Designing a nanobody against citrate lyase acyl carrier protein

The starting design is a nanobody that sits against the β-strands of a bacterial citrate lyase acyl carrier protein. All structures and binding outcomes described here come from computer prediction, not from measurement.

Target sequence: MELKVAAVAGTTDKNDIFISIEPSSQGIEISLKSKVMEQFGDNIRETIENTLKDMGISSAKIEAEDNGAVEVVIMSRVQTAVMRSAQSTKYIWK

Starting nanobody: QVQLVESGGGLVQAEGSLRLSCLVSGDGVELIIAGWYRQAPGKQREFVARIYHSGSTDYADSVRGRFTISKDNSKKTLYLQMGSLQPEDTAVYYCRLASYGLYWGQGTQVTVSS

A model of the two together, with the target as the first chain:
């Protein structure tokens, strides 16, 4: 899957994560801030990174702000952002 | 439609200061993740500073301690206070906003002379 345009998903609300994604040629770069950064920052970063790789994305710039999202929410927001960025109609949730 | 308009650029001598502003307009737009990037002639656009919805900030190592990013949510304005400017800081500075989409400004020229 190839990213084509910049896209966003999620919110800054409690228990959510805001994700922005854009195409890149320089690998996966993640900028992350989280309410639970000290305890779970590495886990959140890994979840974002693994979700990208599972979708076939090897290069992207990600900005993420987490407000206590559980893993399944993080995965869902990343998947949505990727599908919007790739302009894939088969997997895009509105 | 969302628009980002930078201002405050110009010519300044080394060790001088400038304050850049980025006015964001558009219905329903919110400053979620906002930042400044710059592009010097012949170079790739590079990250300068970022401010999150929470107010937390990130800086490129080359500007840490000299530049300060801030925002005014009520005025929908992003700021970059640039101090101790050096010729290496010469670039077109762009503001960037992640909100309900990703948006870029048109850029403002900053030129630092020795």
């Amino acid at each position: 899957m190839e990213l084509k345009v910049a896209a966003v998903a999620g919110t800054t609300d409690k228990n959510d994560i805001f994700i922005s994604i854009e195409p890149s040629s320089q690998g996966i770069e993640i900028s992350l801030k989280s309410k639970v950064m000290e305890q779970f920052g590495d886990n959140i970063r890994e979840t974002i990174e693994n979700t990208l790789k599972d979708m076939g994305i090897s290069s992207a710039k990600i900005e993420a702000e987490d407000n206590g999202a559980v893993e399944v929410v993080i995965m869902s927001r990343v998947q949505t952002a990727v599908m919007r960025s790739a302009q894939s109609t088969k997997y895009i949730w509105k | 439609q969302v628009q980002l308009v930078e201002s405050g650029g110009g010519l300044v001598q080394a060790e001088g200061s400038l304050r850049l502003s980025c006015l964001v307009s558009g219905d329903g737009v919110e400053l979620i993740i906002a930042g400044w990037y710059r592009q010097a002639p012949g170079k790739q656009r590079e990250f300068v500073a970022r401010i999150y919805h929470s107010g937390s900030t990130d800086y490129a190592d080359s500007v840490r301690g000299r530049f300060t990013i801030s925002k005014d949510n009520s005025k929908k304005t992003l700021y970059l206070q640039m101090g101790s400017l050096q010729p290496e800081d010469t670039a077109v500075y762009y503001c960037r906003l992640a909100s309900y989409g990703l948006y870029w400004g048109q850029g403002t020229q900053v030129t630092v002379s020795s």

Residues are numbered sequentially along each chain, without an antibody numbering scheme. In CDR1, Ile32 and Ile33 rest on target Phe18. In CDR2, Arg50 and Asp58 form salt bridges with target Glu63 and Lys33 respectively, Tyr52 lies against target Lys33 and Glu65, and His53 and Ser54 hydrogen-bond to that Glu65. In CDR3, Arg96 pairs with target Glu22 and Glu63, Ala98 meets target Phe18, and Leu102 covers target Ala6, Ala7, Val8 and Ser20.

Each variant mutates the nanobody and is compared with the reference, the best design so far.

1. Asp58His replaces the CDR2 acid paired with target Lys33. Is the variant predicted to bind less or more avidly than the starting design? Far less avidly. The model finds no reliable placement for it. Histidine is mostly neutral, so the likely cause is that the lysine loses its negative partner.

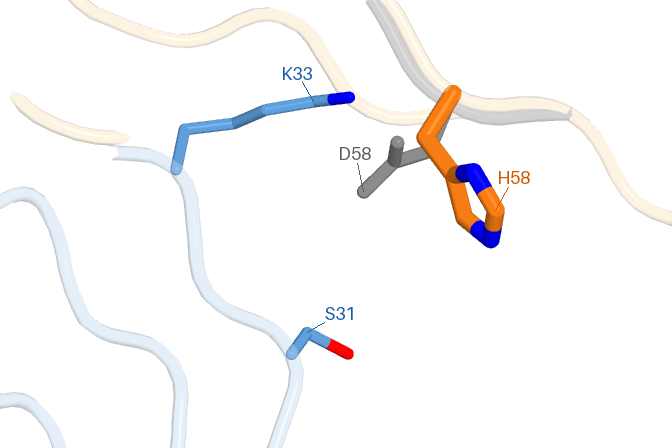
Asp58His laid onto the earlier pose near target Ser31 and Lys33, with the old side chain gray, the new one orange and target residues blue. The close-ups each come from a single predicted structure, whose polar contacts are dashed; the description keeps to bonds found in a majority of the models.

2. Ser56Asp changes a CDR2 residue resting against target Lys33. Which is expected, a stronger binder or a weaker one? A stronger binder, and it becomes the reference. Asp56 touches the same lysine. No new salt bridge appears, but extra negative charge beside a positive side chain plausibly helps.

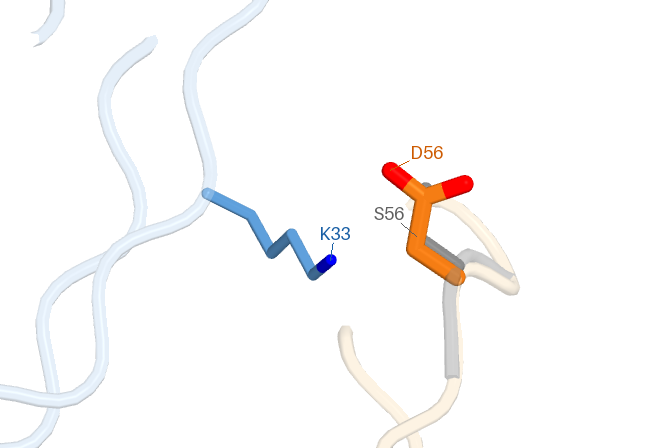
Ser56Asp beside target Lys33.

3. Tyr52Arg replaces the CDR2 ring lying on target Lys33 and Glu65. Does the nanobody bind better in the prediction? No, far worse, and its position on the target becomes uncertain. Although arginine could pair with the glutamate, it probably sacrifices aromatic packing and brings positive charge too near the lysine.

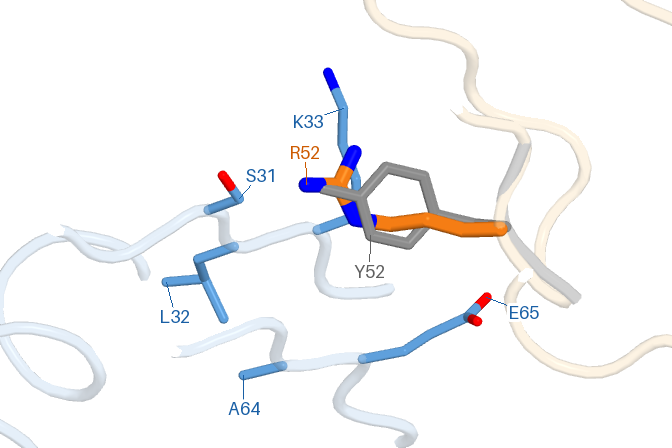
Tyr52Arg laid onto the earlier pose, with target residues 31 to 33, Ala64 and Glu65.

4. In the reference, CDR3's Arg96 hydrogen-bonds to target Ser20 and forms salt bridges with target Glu22 and Glu63. How does Arg96Tyr affect predicted binding? It probably underperforms the reference by a wide margin. No dependable complex emerges, presumably because a neutral ring cannot balance two neighboring acids.

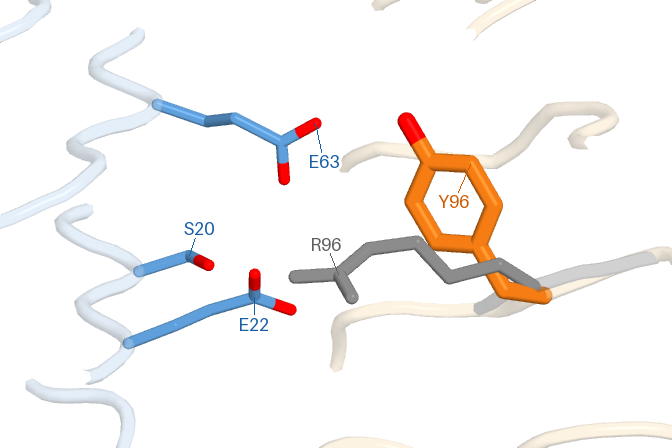
Arg96Tyr laid onto the earlier pose, with target Ser20, Glu22 and Glu63.

5. Ala98Tyr enlarges a CDR3 residue that touches target Phe18. Should we expect less or more avid binding? Much less avid. The tyrosine reaches target Phe18, Ser20 and Glu63, and Val8 is close by, while Leu102 gains target Glu22. However, the Arg96 salt bridge to target Glu63, the Asp58 bridge to target Lys33 and the Arg50 hydrogen bond to target Ser31 all disappear. The ring seems to shift the nanobody away from its polar partners.

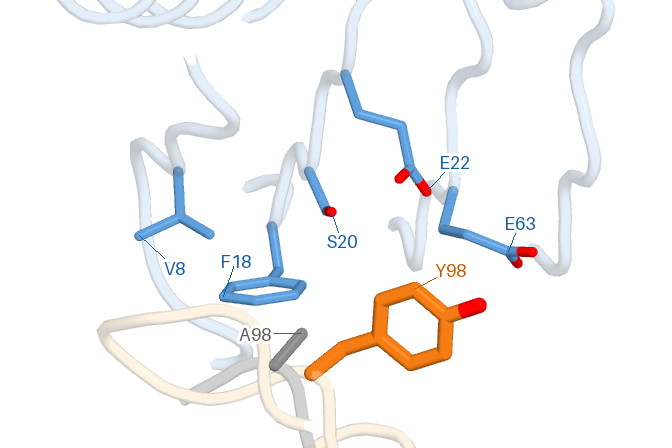
Ala98Tyr among target Val8, Phe18, Ser20, Glu22 and Glu63.

6. Ile32Leu reshapes a CDR1 side chain lying on target Phe18. Is this a stronger or a weaker predicted binder? Neither; it comes out about equal, and the reference stays. Leucine keeps the contact, suggesting that either hydrophobic shape serves here.

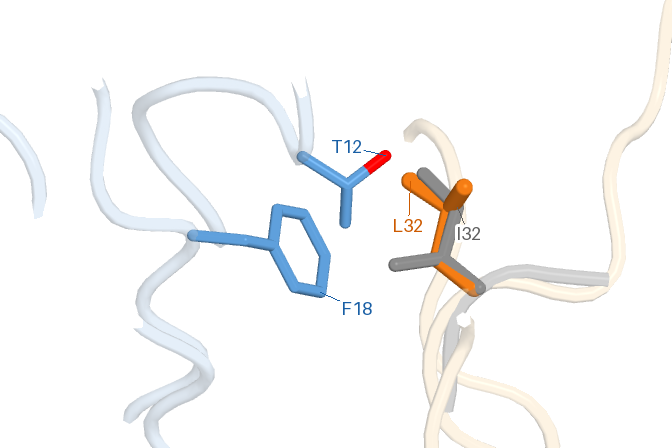
Ile32Leu near target Thr12 and Phe18.

7. Ile33Thr alters the CDR1 residue that contacts target Phe18 and Glu63. Is binding expected to improve? No, it is much worse, and the model cannot settle on a binding position. Threonine is smaller and more polar, so it likely gives poorer cover to the phenylalanine ring.

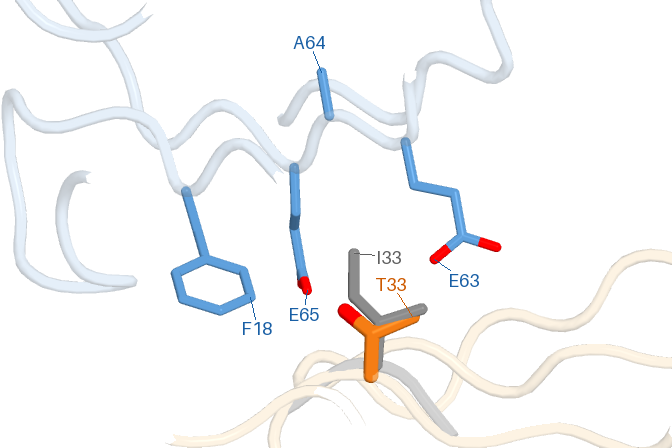
Ile33Thr with target Phe18, Glu63, Ala64 and Glu65.

8. Tyr52Trp puts a larger ring at the CDR2 position touching target Lys33 and Glu65. How does the model rate it? It probably outperforms the reference, and takes its place. Trp52 keeps both contacts and adds target Ser31, Leu32 and Ala64, while the salt bridge to target Lys33 passes from Asp58 to Asp56. The broad indole spans two strands, which likely explains the gain.

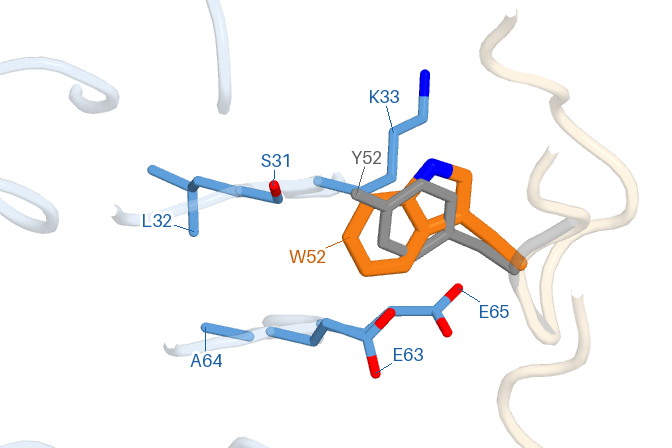
Tyr52Trp against target residues 31 to 33 and 63 to 65.

9. Trp52Lys replaces the ring that now covers target Ser31, Leu32, Lys33, Ala64 and Glu65. Is modelled binding less or more avid? Far less avid, with no trustworthy pose. As with arginine, a flexible positive chain appears to be a poor substitute for a flat ring beside the target's lysine.

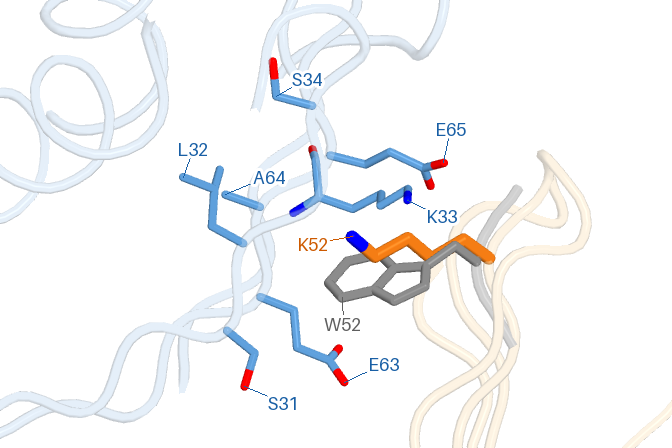
Trp52Lys laid onto the earlier pose, with target residues 31 to 34 and 63 to 65.

10. Ile33Asp introduces an acid where CDR1 meets target Phe18 and Glu63. Does the prediction describe a stronger binder or a weaker one? A weaker one. Asp33 loses the packing and sits near the like-charged target Glu63. Tyr37 and Arg96 gain hydrogen bonds to target Glu63 and Ser20 respectively, and Leu102 moves from target Ser20 to Glu22. Both polar replacements point to a need for hydrophobic bulk, though the contacts do not explain why threonine fares worse.

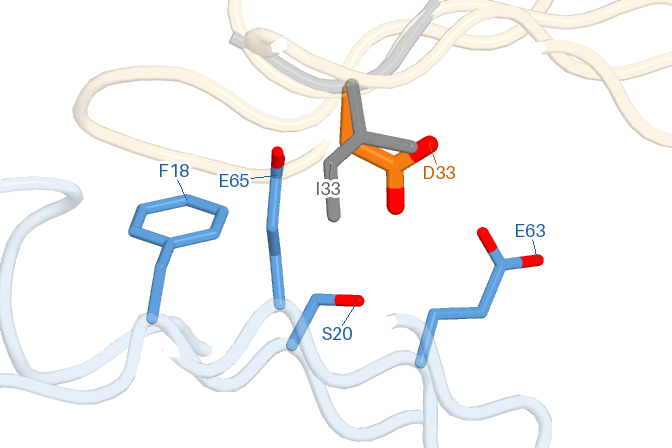
Ile33Asp with target Phe18, Ser20, Glu63 and Glu65.

11. Arg50Leu removes a CDR2 charge that lies against target Glu63 and forms a salt bridge with it. Is the computed binding better? No, far worse. The nanobody has no convincing placement, probably because leucine offers the glutamate neither charge nor hydrogen bonds.

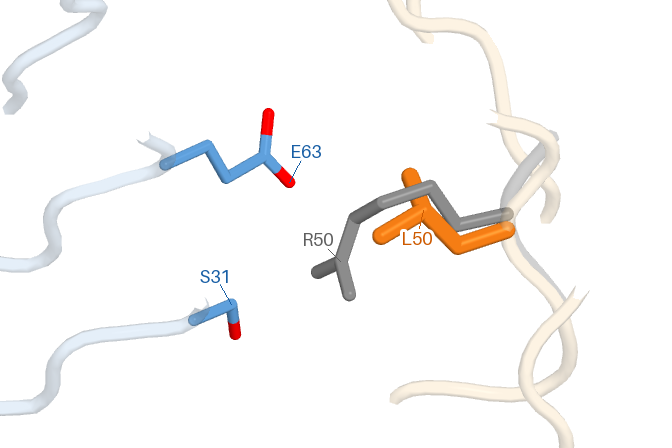
Arg50Leu near target Ser31 and Glu63.

12. Ala98Met lengthens the small CDR3 side chain on target Phe18. How is it predicted to compare? It probably underperforms the reference. Methionine adds target Val8 and Ser20, and Trp52 gains target Glu63, but Leu102 loses target Ser20. Space here seems limited, with flexible methionine costing less than rigid tyrosine.

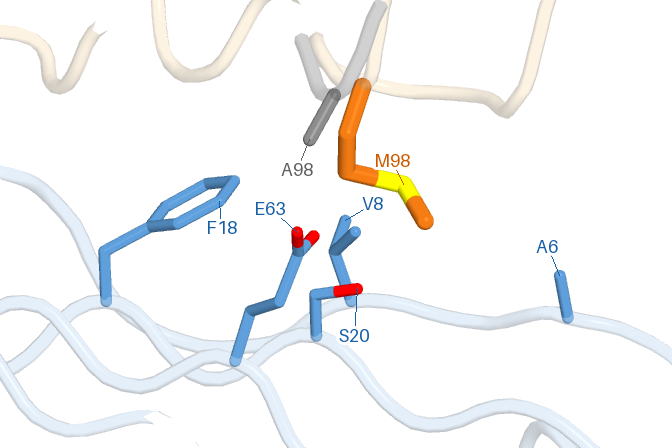
Ala98Met among target Ala6, Val8, Phe18, Ser20 and Glu63.

13. Arg96Tyr returns, now alongside Trp52, replacing the arginine paired with target Glu22 and Glu63. Is it expected to bind less or more avidly? Much less avidly. This time Tyr96 packs against target Glu63 and hydrogen-bonds to it, while Leu102 trades target Ser20 for Glu22. A neutral hydrogen bond apparently cannot replace the salt bridges.

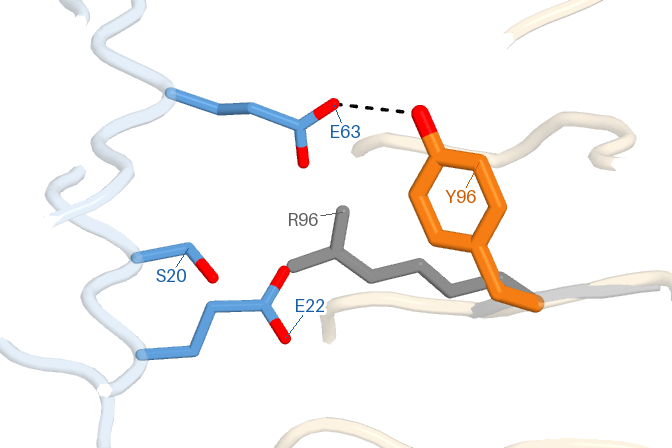
Arg96Tyr with target Ser20, Glu22 and Glu63.

14. Ser99Met changes a CDR3 residue that only grazes target Val8 and Phe18. Is the modelled binder stronger or weaker? Neither; it is roughly equivalent, and the reference is kept. Methionine remains just as peripheral, so its added hydrophobic surface seems to go unused.

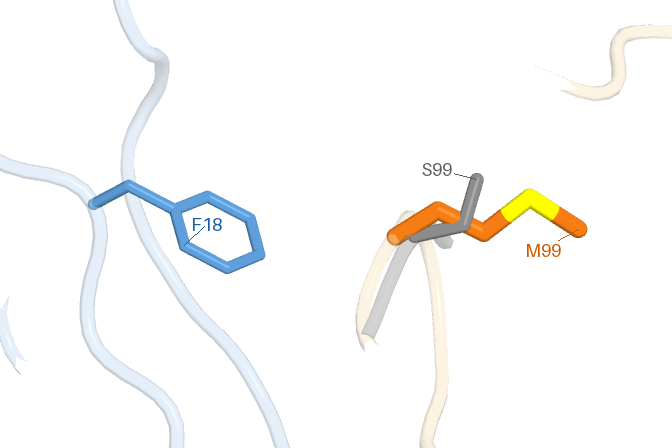
Ser99Met near target Phe18.

15. Ser99Arg puts a positive charge at that same fringe of target Val8 and Phe18. Does predicted binding improve? No, it is far worse. Arginine also makes only glancing contact, so the contacts leave the drop unexplained.

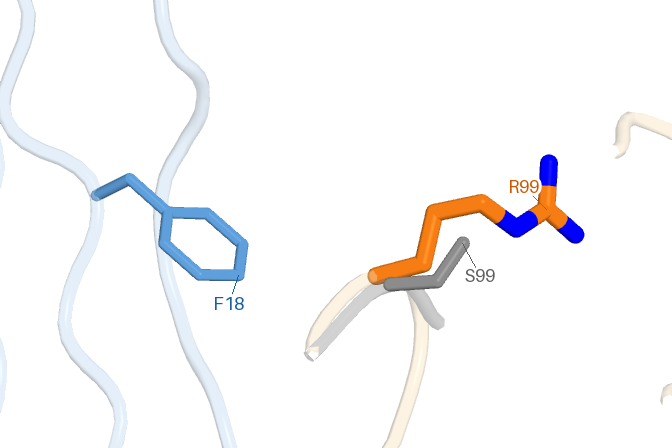
Ser99Arg near target Phe18.

16. Arg96Pro replaces the CDR3 partner of target Glu22 and Glu63. How does it fare in the model? It probably falls far below the reference, and no clear binding arrangement is found. Proline removes the charge and may also distort the backbone at the base of the loop.

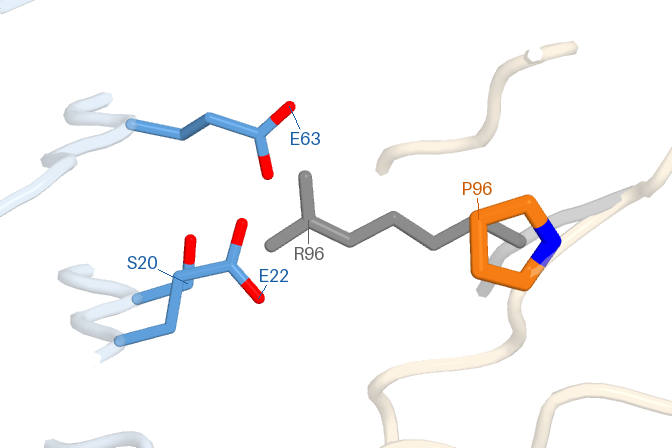
Arg96Pro laid onto the earlier pose, with target Ser20, Glu22 and Glu63.

17. Asp56Arg reverses the CDR2 charge that forms a salt bridge with target Lys33. Is predicted binding less or more avid? Far less avid, and the pose becomes unreliable. Attraction likely turns into repulsion, consistent with aspartate's advantage over serine here.

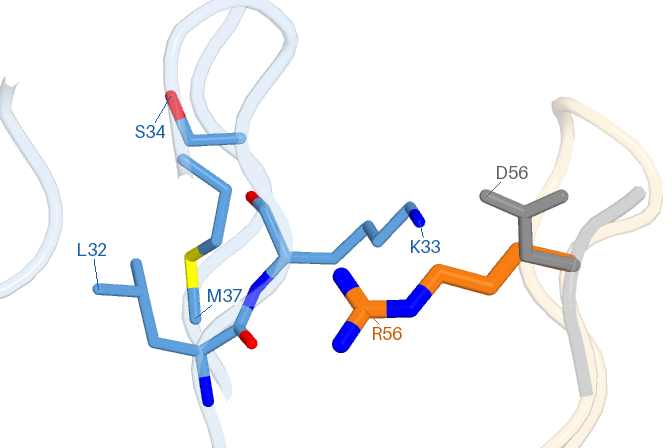
Asp56Arg laid onto the earlier pose, with target Leu32, Lys33, Ser34 and Met37.

18. Arg96Gly deletes the side chain bridging target Glu22 and Glu63. Is a stronger or a weaker binder expected? A weaker one. Gly96 makes no lasting contact, Leu102 loses target Ser20, and Tyr37 gains a hydrogen bond to target Glu63. Lost charge is again the likely cause, with glycine perhaps milder than tyrosine or proline because it forces no ring into the site.

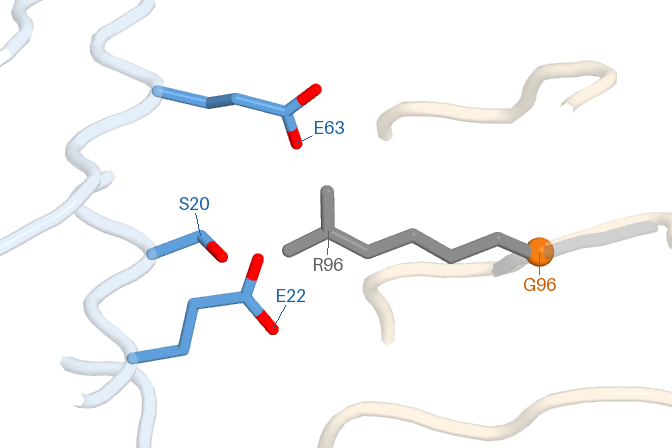
Arg96Gly with target Ser20, Glu22 and Glu63.

19. Leu102Val shortens a CDR3 residue now resting on target Ala6 and Ser20. Does the nanobody bind better in the prediction? Yes, better, and this variant becomes the reference. Val102 keeps only target Ala6, but Arg96 gains a hydrogen bond to target Ser20 and Trp52 reaches target Glu63. The smaller side chain may let its neighbors settle closer.

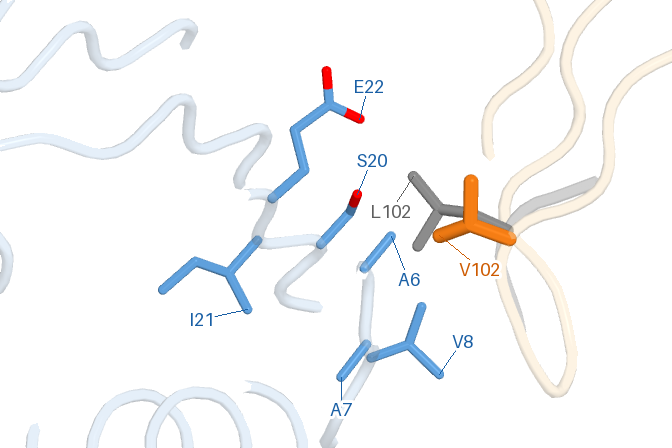
Leu102Val near target residues 6 to 8 and 20 to 22.

The best design overall is Tyr52Trp/Ser56Asp/Leu102Val. It has a confidently modelled interface and is predicted to bind far better than the starting nanobody.

Final nanobody: QVQLVESGGGLVQAEGSLRLSCLVSGDGVELIIAGWYRQAPGKQREFVARIWHSGDTDYADSVRGRFTISKDNSKKTLYLQMGSLQPEDTAVYYCRLASYGVYWGQGTQVTVSS

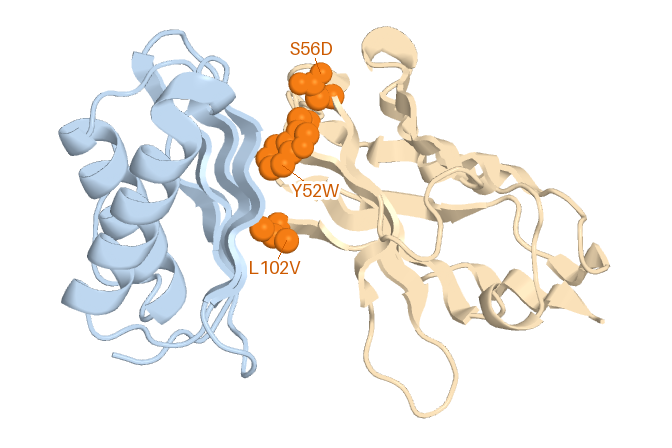
The final complex, with the target pale blue, the nanobody pale orange and the side chains that differ from the start as orange spheres.

What does this target want from a binder? The predictions favor matched charges: arginines at nanobody positions 50 and 96 for target Glu63, with Arg96 also serving target Glu22, and an aspartate at 56 for target Lys33. Asp58 matters in the starting design, though its salt bridge later passes to Asp56. They also favor a broad aromatic ring at nanobody position 52, ideally tryptophan, next to the backbone hydrogen bonds that His53 and Ser54 make with target Glu65.

Around target Phe18, the predictions favor hydrophobic side chains of modest size: isoleucine or leucine at nanobody position 32, isoleucine at 33 and alanine at 98. Valine is preferred to leucine at 102, over target Ala6. They argue against losing either key arginine, positive charge at 52 or 56, arginine at 99, polar residues at 33 and bulk at 98, where extra contacts come at the expense of existing ones.